Designing a minibinder for dihydrodipicolinate reductase

How does a small helical protein grip a surface made of flexible, oily side chains interspersed with positive charges? This site on dihydrodipicolinate reductase from Alphaproteobacteria presents methionines, leucines and arginines across several strands and loops. A binder must cover the nonpolar groups without leaving buried polar atoms short of partners.

Target sequence: MTRFPWLLLFLFSAIWLGGGSTSSVAAQILTPQQISQQIVGRKLTASRMGMRVDMTYEPDGTVSMTSLLMSGSGSWSYSANGICMMMTSGPRRGKTCVTFEPLGQGRYVNSEGITLTVRE

Starting binder, 70 residues: EEEEELDRGLTDEEAWRIAYRMEYDAMGGPPEEFDEDYERFRRKSPPSPEQKREIRRLARIARRIARAAQ

Backbone model:
Amino acid sequence: MTRFPWLLLFLFSAIWLGGGSTSSVAAQILTPQQISQQIVGRKLTASRMGMRVDMTYEPDGTVSMTSLLMSGSGSWSYSANGICMMMTSGPRRGKTCVTFEPLGQGRYVNSEGITLTVRE
Amino acid sequence: EEEEELDRGLTDEEAWRIAYRMEYDAMGGPPEEFDEDYERFRRKSPPSPEQKREIRRLARIARRIARAAQ
């Protein structure tokens, strides 16, 4: 009267090949924190249709613009999802608010369709 | 070539007005104030040779856009 009970243990190699779900890209517009880190204080070149305007949103709330033929200055502040500016010199009048969408490699497009490139 | 065609008949005075209009509009200038603003600008010092070259480049761009809209 002899019996051999054998229990076969299955080795579980639980390799979680984690869901290779592609990262859902919701790279839409910059938040105010991202604007403060990526846009404010930087020398920018705004371009459209071969025109170039050099501009800077200074941390002290001033903004400057310089093109080939004209220049302007004014003030800016954060909005919920962008920057609002009010130029006090130059041809632009009234309050202008824009958002920024990143294009990568220091390039952005704003909600007016203007491409901006960080120069430094 | 196309660049020479866009330059044909383009005087320095015409190129200045065209380039200034482009920048004025891009900066959001009110259209009804353009002529007064431009006359004020034109009383300033004449441009450097490098600025003249860039002014004509801008004017050629504006002419190209106008031709494409025909």
């Amino acid at each position: 009267m002899t019996r051999f009970p054998w229990l076969l243990l299955f080795l579980f190699s639980a390799i979680w090949l984690g869901g290779g779900s592609t990262s859902s890209v919701a790279a839409q517009i910059l938040t105010p924190q991202q604007i403060s880190q990526q846009i404010v204080g930087r020398k920018l070149t705004a371009s459209r249709m071969g025109m170039r305007v050099d501009m800077t949103y200074e941390p002290d709330g001033t903004v400057s613009m310089t093109s080939l033929l004209m220049s302007g200055s004014g003030s800016w502040s954060y909005s919920a999802n962008g920057i609002c500016m009010m130029m006090t010199s130059g041809p632009r009048r009234g309050k202008t608010c824009v958002t920024f969408e990143p294009l990568g490699q220091g390039r952005y497009v704003n909600s007016e369709g203007i491409t901006l490139t960080v120069r430094e | 070539e196309e660049e020479e065609e866009l330059d044909r008949g383009l005087t320095d005075e015409e190129a200045w007005r065209i380039a200034y209009r482009m920048e004025y509009d891009a900066m959001g200038g009110p259209p009804e104030e353009f002529d007064e603003d431009y006359e004020r600008f034109r009383r300033k010092s004449p441009p450097s040779p490098e600025q003249k070259r860039e002014i004509r480049r801008l004017a050629r761009i504006a002419r190209r856009i106008a031709r494409a809209a025909q």

All structures and binding effects here come from computation, and only experiments could confirm them. Each mutant is made from, and compared with, the best design so far, called the incumbent. Mutated positions belong to the binder, and the residues they touch belong to the target.

Binder E23, in helix 2, hydrogen-bonds to S67 and the backbone of L68 and L69, while I65, in helix 4, touches M49. Does a mutant with E to K at position 23 and I to V at position 65 bind less well than the starting design?

Prediction: Yes, less well. No reliable bound structure emerges. Lysine cannot accept hydrogen bonds as glutamate does, a plausible cause, though the valine may contribute.

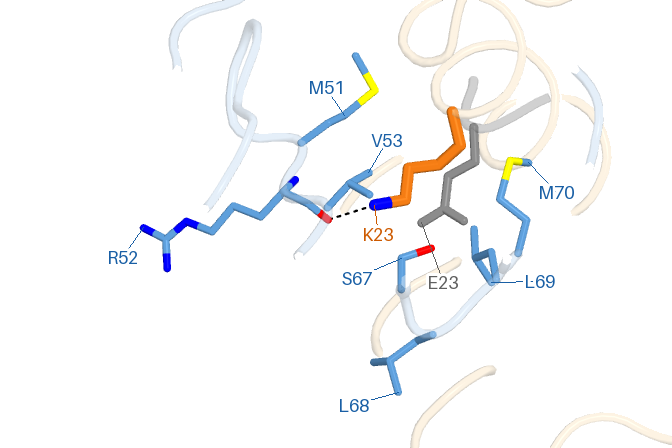
E to K at position 23, with the old side chain gray, the new one orange and target residues, including S67, L68 and L69, blue. Only one of the repeated predictions is pictured each time, with dashes for its possible hydrogen bonds; the text follows the consensus of the predictions, so the two can differ.

In helix 4, Q51 grazes L68 and L58 rests on M51. Do Q to F at position 51 and L to M at position 58 give better affinity?

Prediction: No, poorer affinity. F51 meets L68 and M58 keeps M51, but binder E54, I55 and R57 lose contacts, suggesting that the helix sits differently.

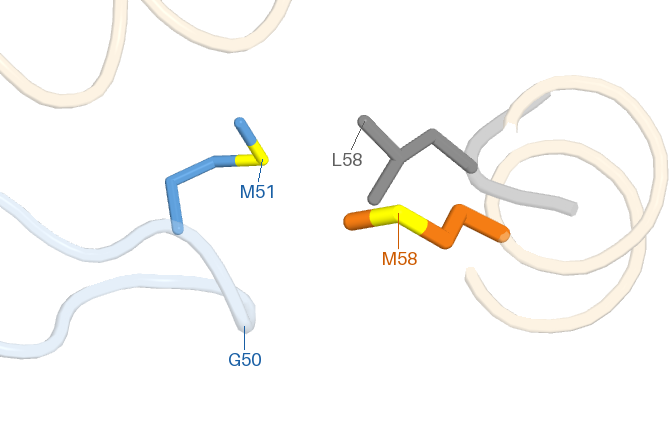
L to M at position 58 near target G50 and M51, with the old binder overlaid on the new pose.

A19 in helix 2 and G29 in a loop only brush L69 and P91, respectively, while F41 in helix 3 leans on L69. Should we expect improvement from A to I at position 19, G to V at position 29 and F to Y at position 41?

Prediction: No, expect a large decline. The binder finds no dependable placement. Added bulk or lost loop flexibility could be responsible.

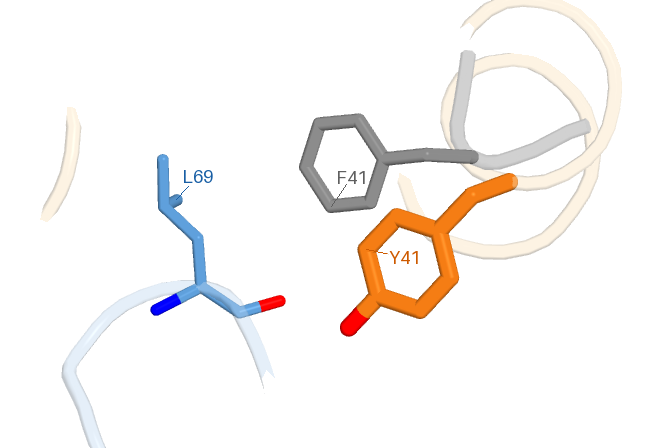
F to Y at position 41 beside target L69, superimposed on the earlier pose.

M27 in helix 2 lies against V53, M70 and P91, F41 touches L69, and Q51 skims L68. Do M to D at position 27, F to S at position 41 and Q to W at position 51 weaken binding?

Prediction: Yes, greatly, and the bound arrangement is uncertain. Putting a charge into a nonpolar patch is probably costly, as may be losing the phenyl ring.

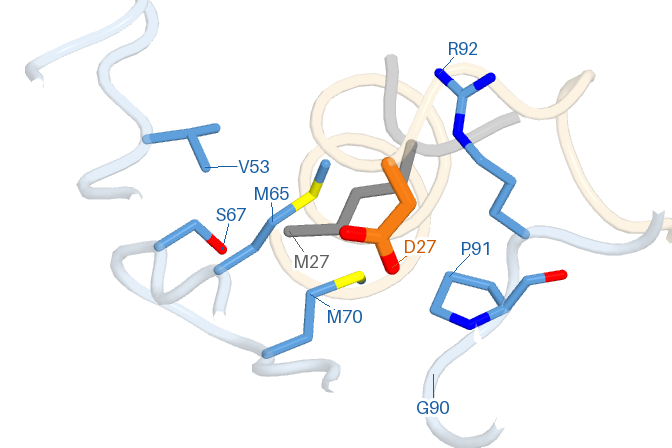
M to D at position 27 near target V53, M70 and P91, superimposed on the earlier pose.

A19 lies at the edge of L69, and Y24 in helix 2 contacts P91. Do A to I at position 19 and Y to L at position 24 raise affinity?

Prediction: No, affinity is far poorer, with no convincing complex. Aromatic rings suit proline, so losing tyrosine may matter, but isoleucine at 19 is also suspect, appearing in an earlier steep decline.

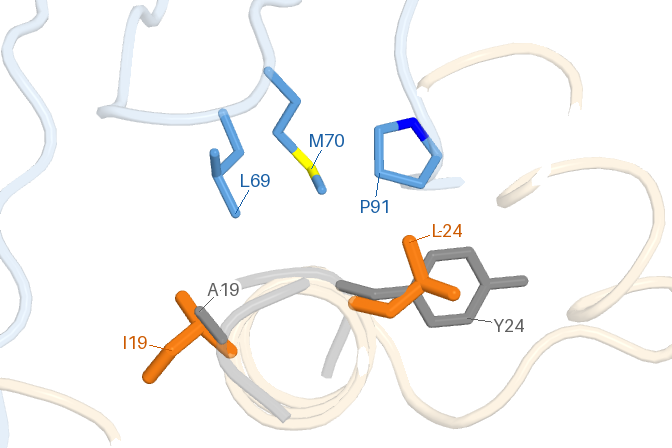
Y to L at position 24 and A to I at position 19 near target L69, M70 and P91, superimposed on the earlier pose.

I65 sits against M49. If we introduce I to Y at position 65, should the binder improve?

Prediction: No, expect no meaningful change. Tyrosine still touches M49, while binder I61 loses G50. The ring finds no new partner, and the starting design remains the incumbent.

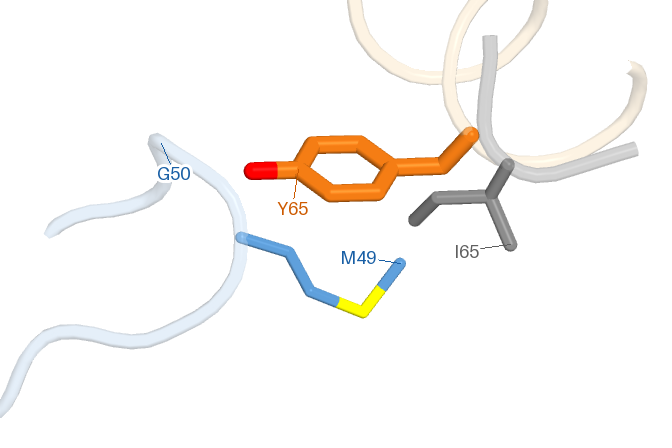
I to Y at position 65 beside target M49 and G50.

E1 at the chain's start and W16 in helix 2 have no lasting target contact, while A26 in helix 2 touches M51. Does a mutant with E to D at position 1, W to Q at position 16 and A to L at position 26 bind less well?

Prediction: No, it binds better and becomes the incumbent. L26 reaches R48, M51, V53 and I114, whereas D1 and Q16 stay off the interface. Leucine plausibly fills space that alanine leaves empty, although its effect is not isolated.

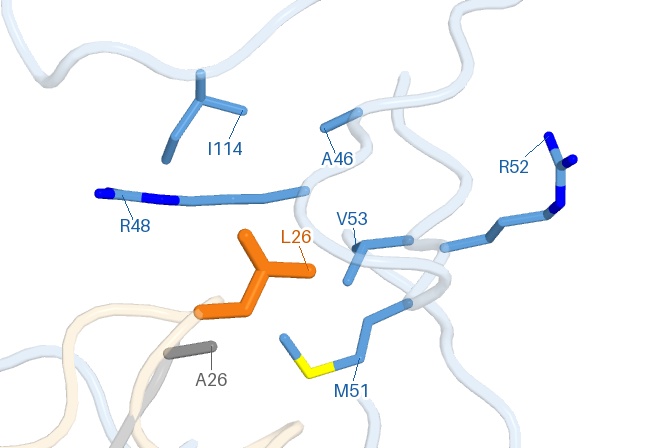
A to L at position 26 among target R48, M51, V53 and I114.

Y20 in helix 2 covers L69 and M70, and E23 hydrogen-bonds to the loop from S67 to L69. Do Y to I at position 20 and E to D at position 23 give better affinity?

Prediction: Yes, better affinity, and both are carried forward. I20 touches only L69. D23 bonds to S67 and the L69 backbone and contacts M51, L69 and M70, while binder L26 gains S47 and R52. The shorter acid may let helix 2 settle closer.

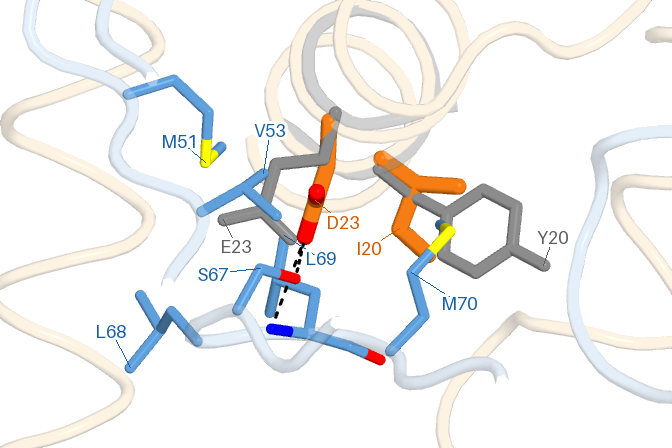
E to D at position 23 and Y to I at position 20 near target M51, S67, L69 and M70.

D23 now holds that loop, F41 contacts M70, G90 and P91, and R57 in helix 4 scarcely reaches G50. Should D to P at position 23, F to G at position 41 and R to Y at position 57 improve the binder?

Prediction: No, expect a steep decline, without a trustworthy pose. Proline and glycine both tend to destabilize helices, and here they also remove interface side chains.

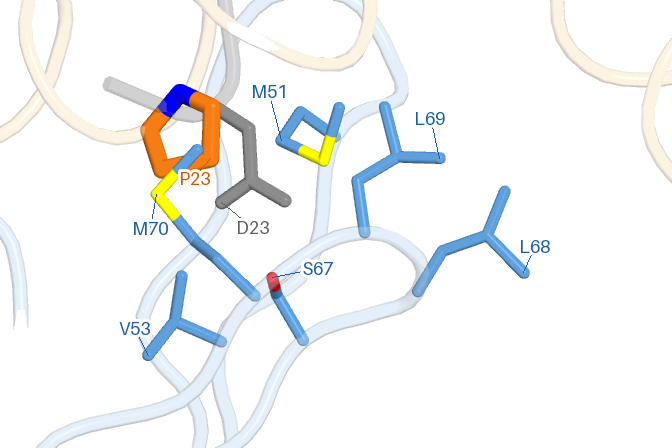
D to P at position 23 near target S67, L69 and M70, superimposed on the earlier pose.

I65 still contacts M49. Does the mutant with I to L at position 65 bind less well than the incumbent?

Prediction: Yes, less well. L65 keeps M49, but binder I61 loses it, and helix 2 trades some contacts for others. These shifts do not clearly explain the decline.

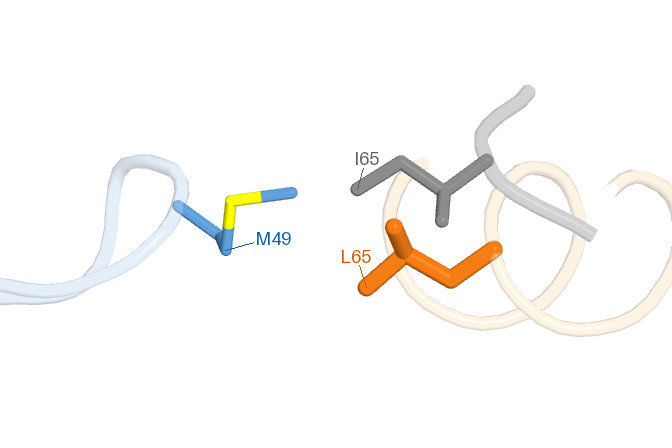
I to L at position 65 beside target M49.

L26 nestles among S47, R48, M51, R52, V53 and I114, and D37 in helix 3 forms a salt bridge with R93. Do L to Y at position 26 and D to Q at position 37 strengthen binding?

Prediction: No, affinity is much poorer. Y26 retains only R48, M51 and V53, and the salt bridge disappears. An ill-fitting ring, the lost charge or both could account for this.

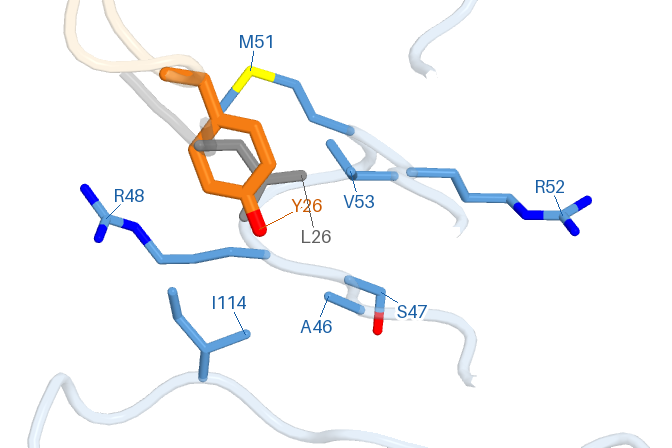
L to Y at position 26 among target R48, M51, V53 and I114.

M27 spans V53, M65, M70, S71 and P91, and L58 lies over G50 and M51. Should we expect a gain from M to L at position 27 and L to W at position 58?

Prediction: No, expect a large decline. L27 loses S71, W58 touches M51 and L68, and binder L26 slips from S47 and I114. Branching at 27 or bulk at 58 may disturb the fit.

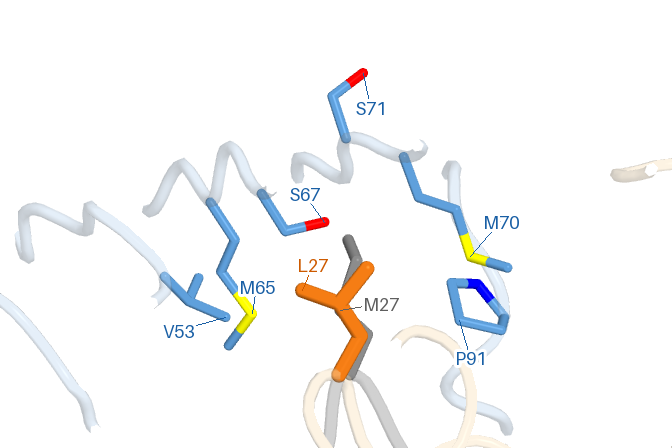
M to L at position 27 near target V53, M65, M70 and P91, with the old binder overlaid on the new pose.

L26 sits against the target's strands, L58 against G50 and M51, and I65 against M49. Do L to R at position 26, L to I at position 58 and I to M at position 65 weaken binding?

Prediction: Yes, severely, leaving no well-defined complex. Arginine at 26 would bring positive charge to a nonpolar patch flanked by target R48 and R52, a likely but unisolated cause.

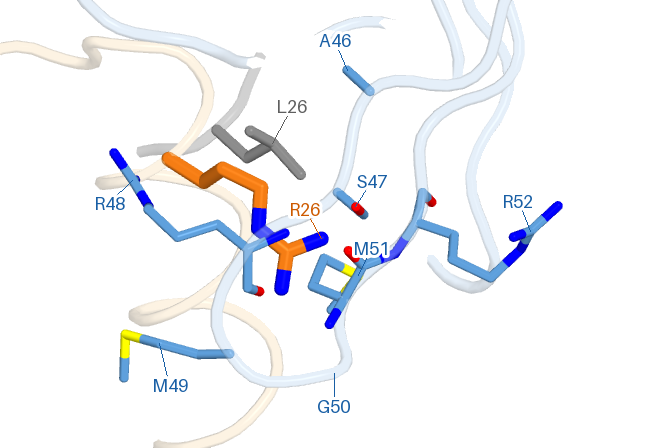
L to R at position 26 near target R48, M51 and R52, superimposed on the earlier pose.

Loop residue P30 rests against R93, and R57 grazes G50. Do P to V at position 30 and R to N at position 57 give better affinity?

Prediction: No, far poorer affinity, and the binder's placement is unresolved. Proline may shape the loop, and asparagine suits a helix less well than arginine does.

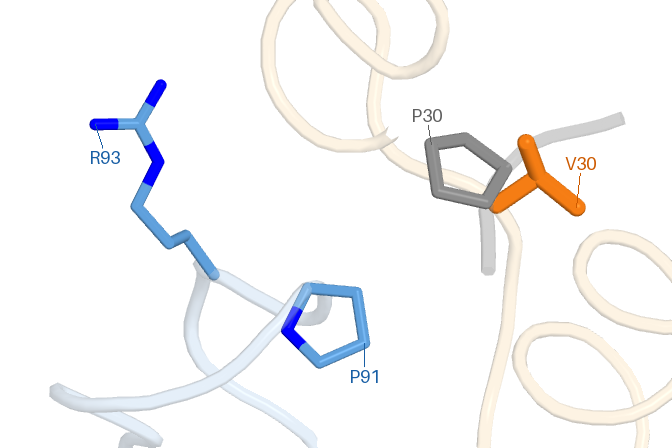
P to V at position 30 near target P91 and R93.

I20 touches L69, and E54 in helix 4 touches L68. If we introduce I to M at position 20 and E to Q at position 54, should the binder improve?

Prediction: No, expect a decline. M20 reaches L69 and M70, and Q54 keeps L68, but binder D23 loses its packing against L69. The mixed contact changes offer no clear cause.

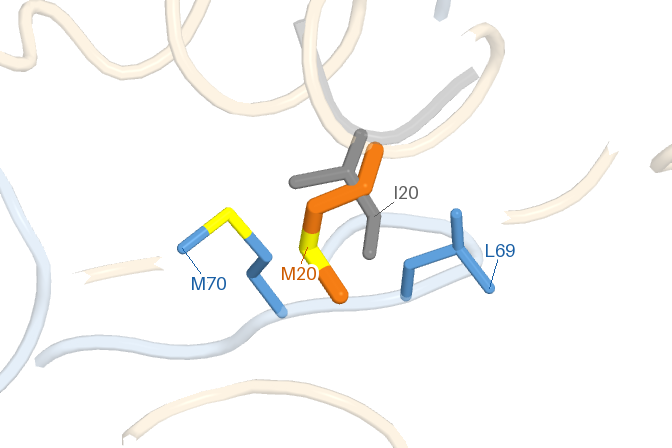
I to M at position 20 beside target L69 and M70.

F41 covers M70, G90 and P91. Does the mutant with F to T at position 41 bind less well?

Prediction: Yes, far less well. T41 has no persistent target contact, and binder D23 loses its bond to the L69 backbone. This single mutation shows that the position matters, probably because threonine is too short to replace the ring.

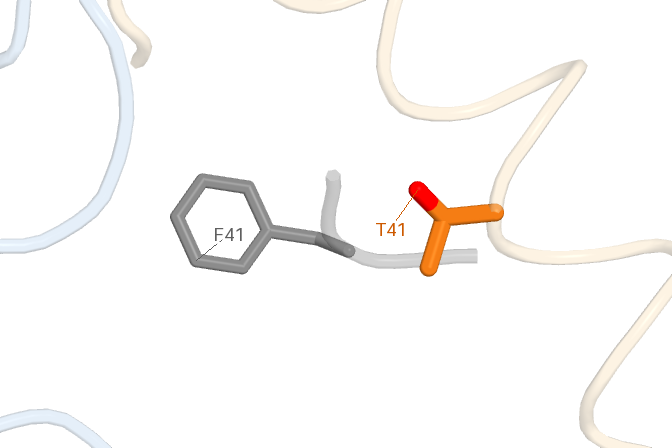
F to T at position 41, with the old binder overlaid on the new pose and no target residue near enough to draw.

In helix 4, I55 contacts L69, and L58 contacts G50 and M51. Do I to F at position 55 and L to W at position 58 raise affinity?

Prediction: No, it falls sharply. F55 keeps L69, and W58 touches M51 and L68. Contacts largely survive, so crowding is only a guess, though both mutants containing W58 fare badly.

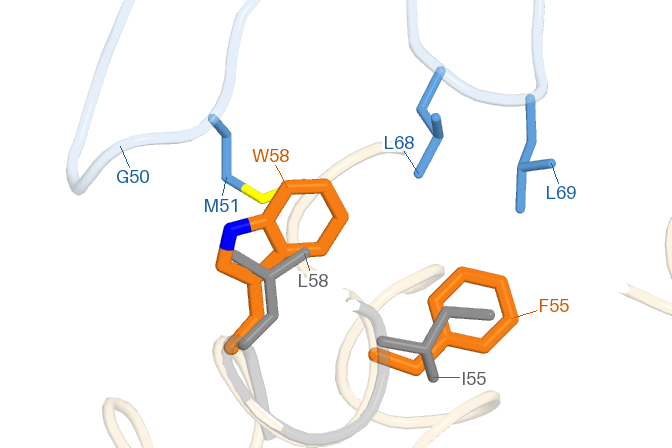
L to W at position 58 and I to F at position 55 near target G50, M51, L68 and L69, with the old binder overlaid on the new pose.

I20 contacts L69 alone. Should we expect I to Y at position 20 to improve the binder?

Prediction: Yes, improvement is expected, and this mutant becomes the incumbent. Y20 covers L69 and M70, and binder Q51 gains a hydrogen bond to the L68 backbone, although binder D37 loses its salt bridge. Methionine at 20 also reaches M70, so the ring's shape may matter more than reach. Restoring tyrosine also singles out D23 as the helpful half of the earlier pair.

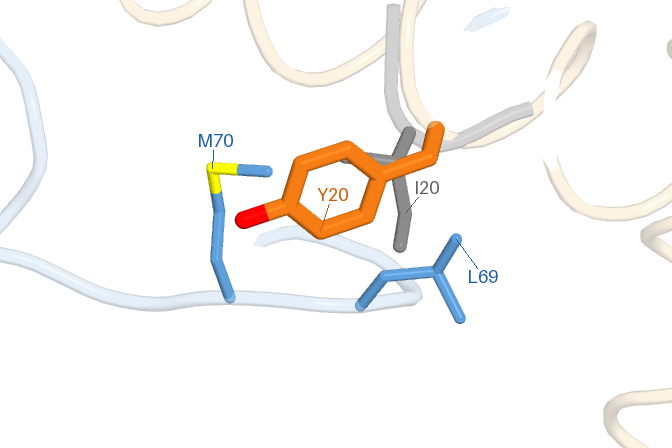
I to Y at position 20 beside target L69 and M70.

D23 hydrogen-bonds to S67 and the L69 backbone, while I61 in helix 4 lightly touches M49 and G50. Does a mutant with D to W at position 23 and I to R at position 61 bind less well?

Prediction: Yes, much less well. W23 contacts M51, M70 and P91 but forfeits the hydrogen bonds. A new bond from R61 to the M49 backbone apparently cannot compensate.

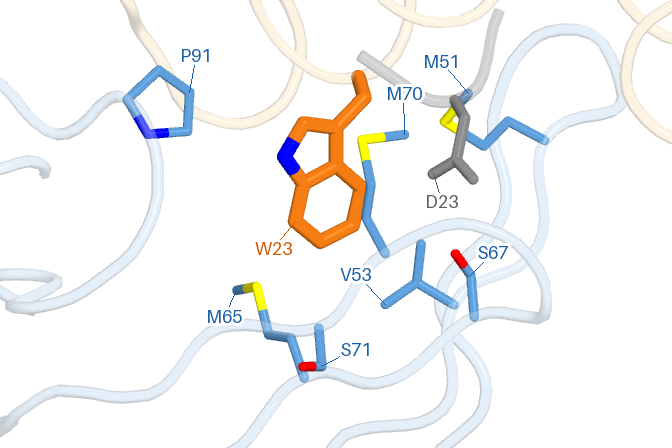
D to W at position 23 near target M51, S67, M70 and P91.

The best design overall carries E to D at position 1, W to Q at position 16, E to D at position 23 and A to L at position 26. It is predicted to bind far better than the start, with a confidently modelled interface.

Final binder: DEEEELDRGLTDEEAQRIAYRMDYDLMGGPPEEFDEDYERFRRKSPPSPEQKREIRRLARIARRIARAAQ

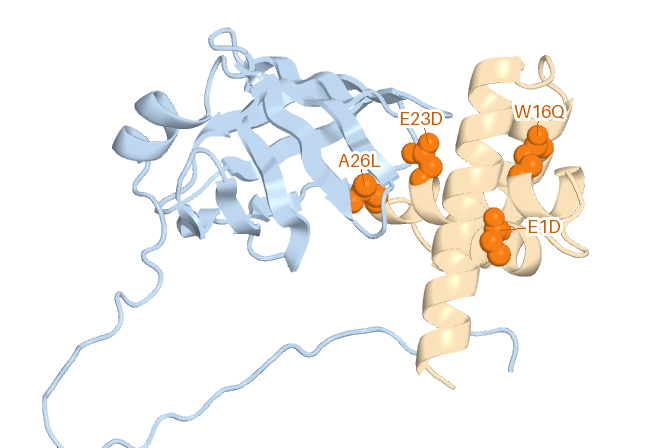
The final complex, with the target pale blue, the binder pale orange and side chains that differ from the start as orange spheres.

The predictions favor an interface centered on binder helix 2. They prefer tyrosine at 20 over target L69 and M70, and a short acid at 23 that hydrogen-bonds to S67 and the L69 backbone. Leucine at 26 against the strands and flexible methionine at 27 also appear suitable, though that evidence comes from combined mutations. Phenylalanine at 41 is strongly preferred to threonine, while binder Y24, P30, I55 and L58 seem worth keeping. Position 65 tolerates tyrosine in place of isoleucine but does worse with leucine.

The same predictions argue against removing the acid at 23 or shrinking 41 and, more tentatively, against charges at 26 or 27 and large aromatics at 55 or 58. They favor closely fitted nonpolar side chains around a compact polar anchor.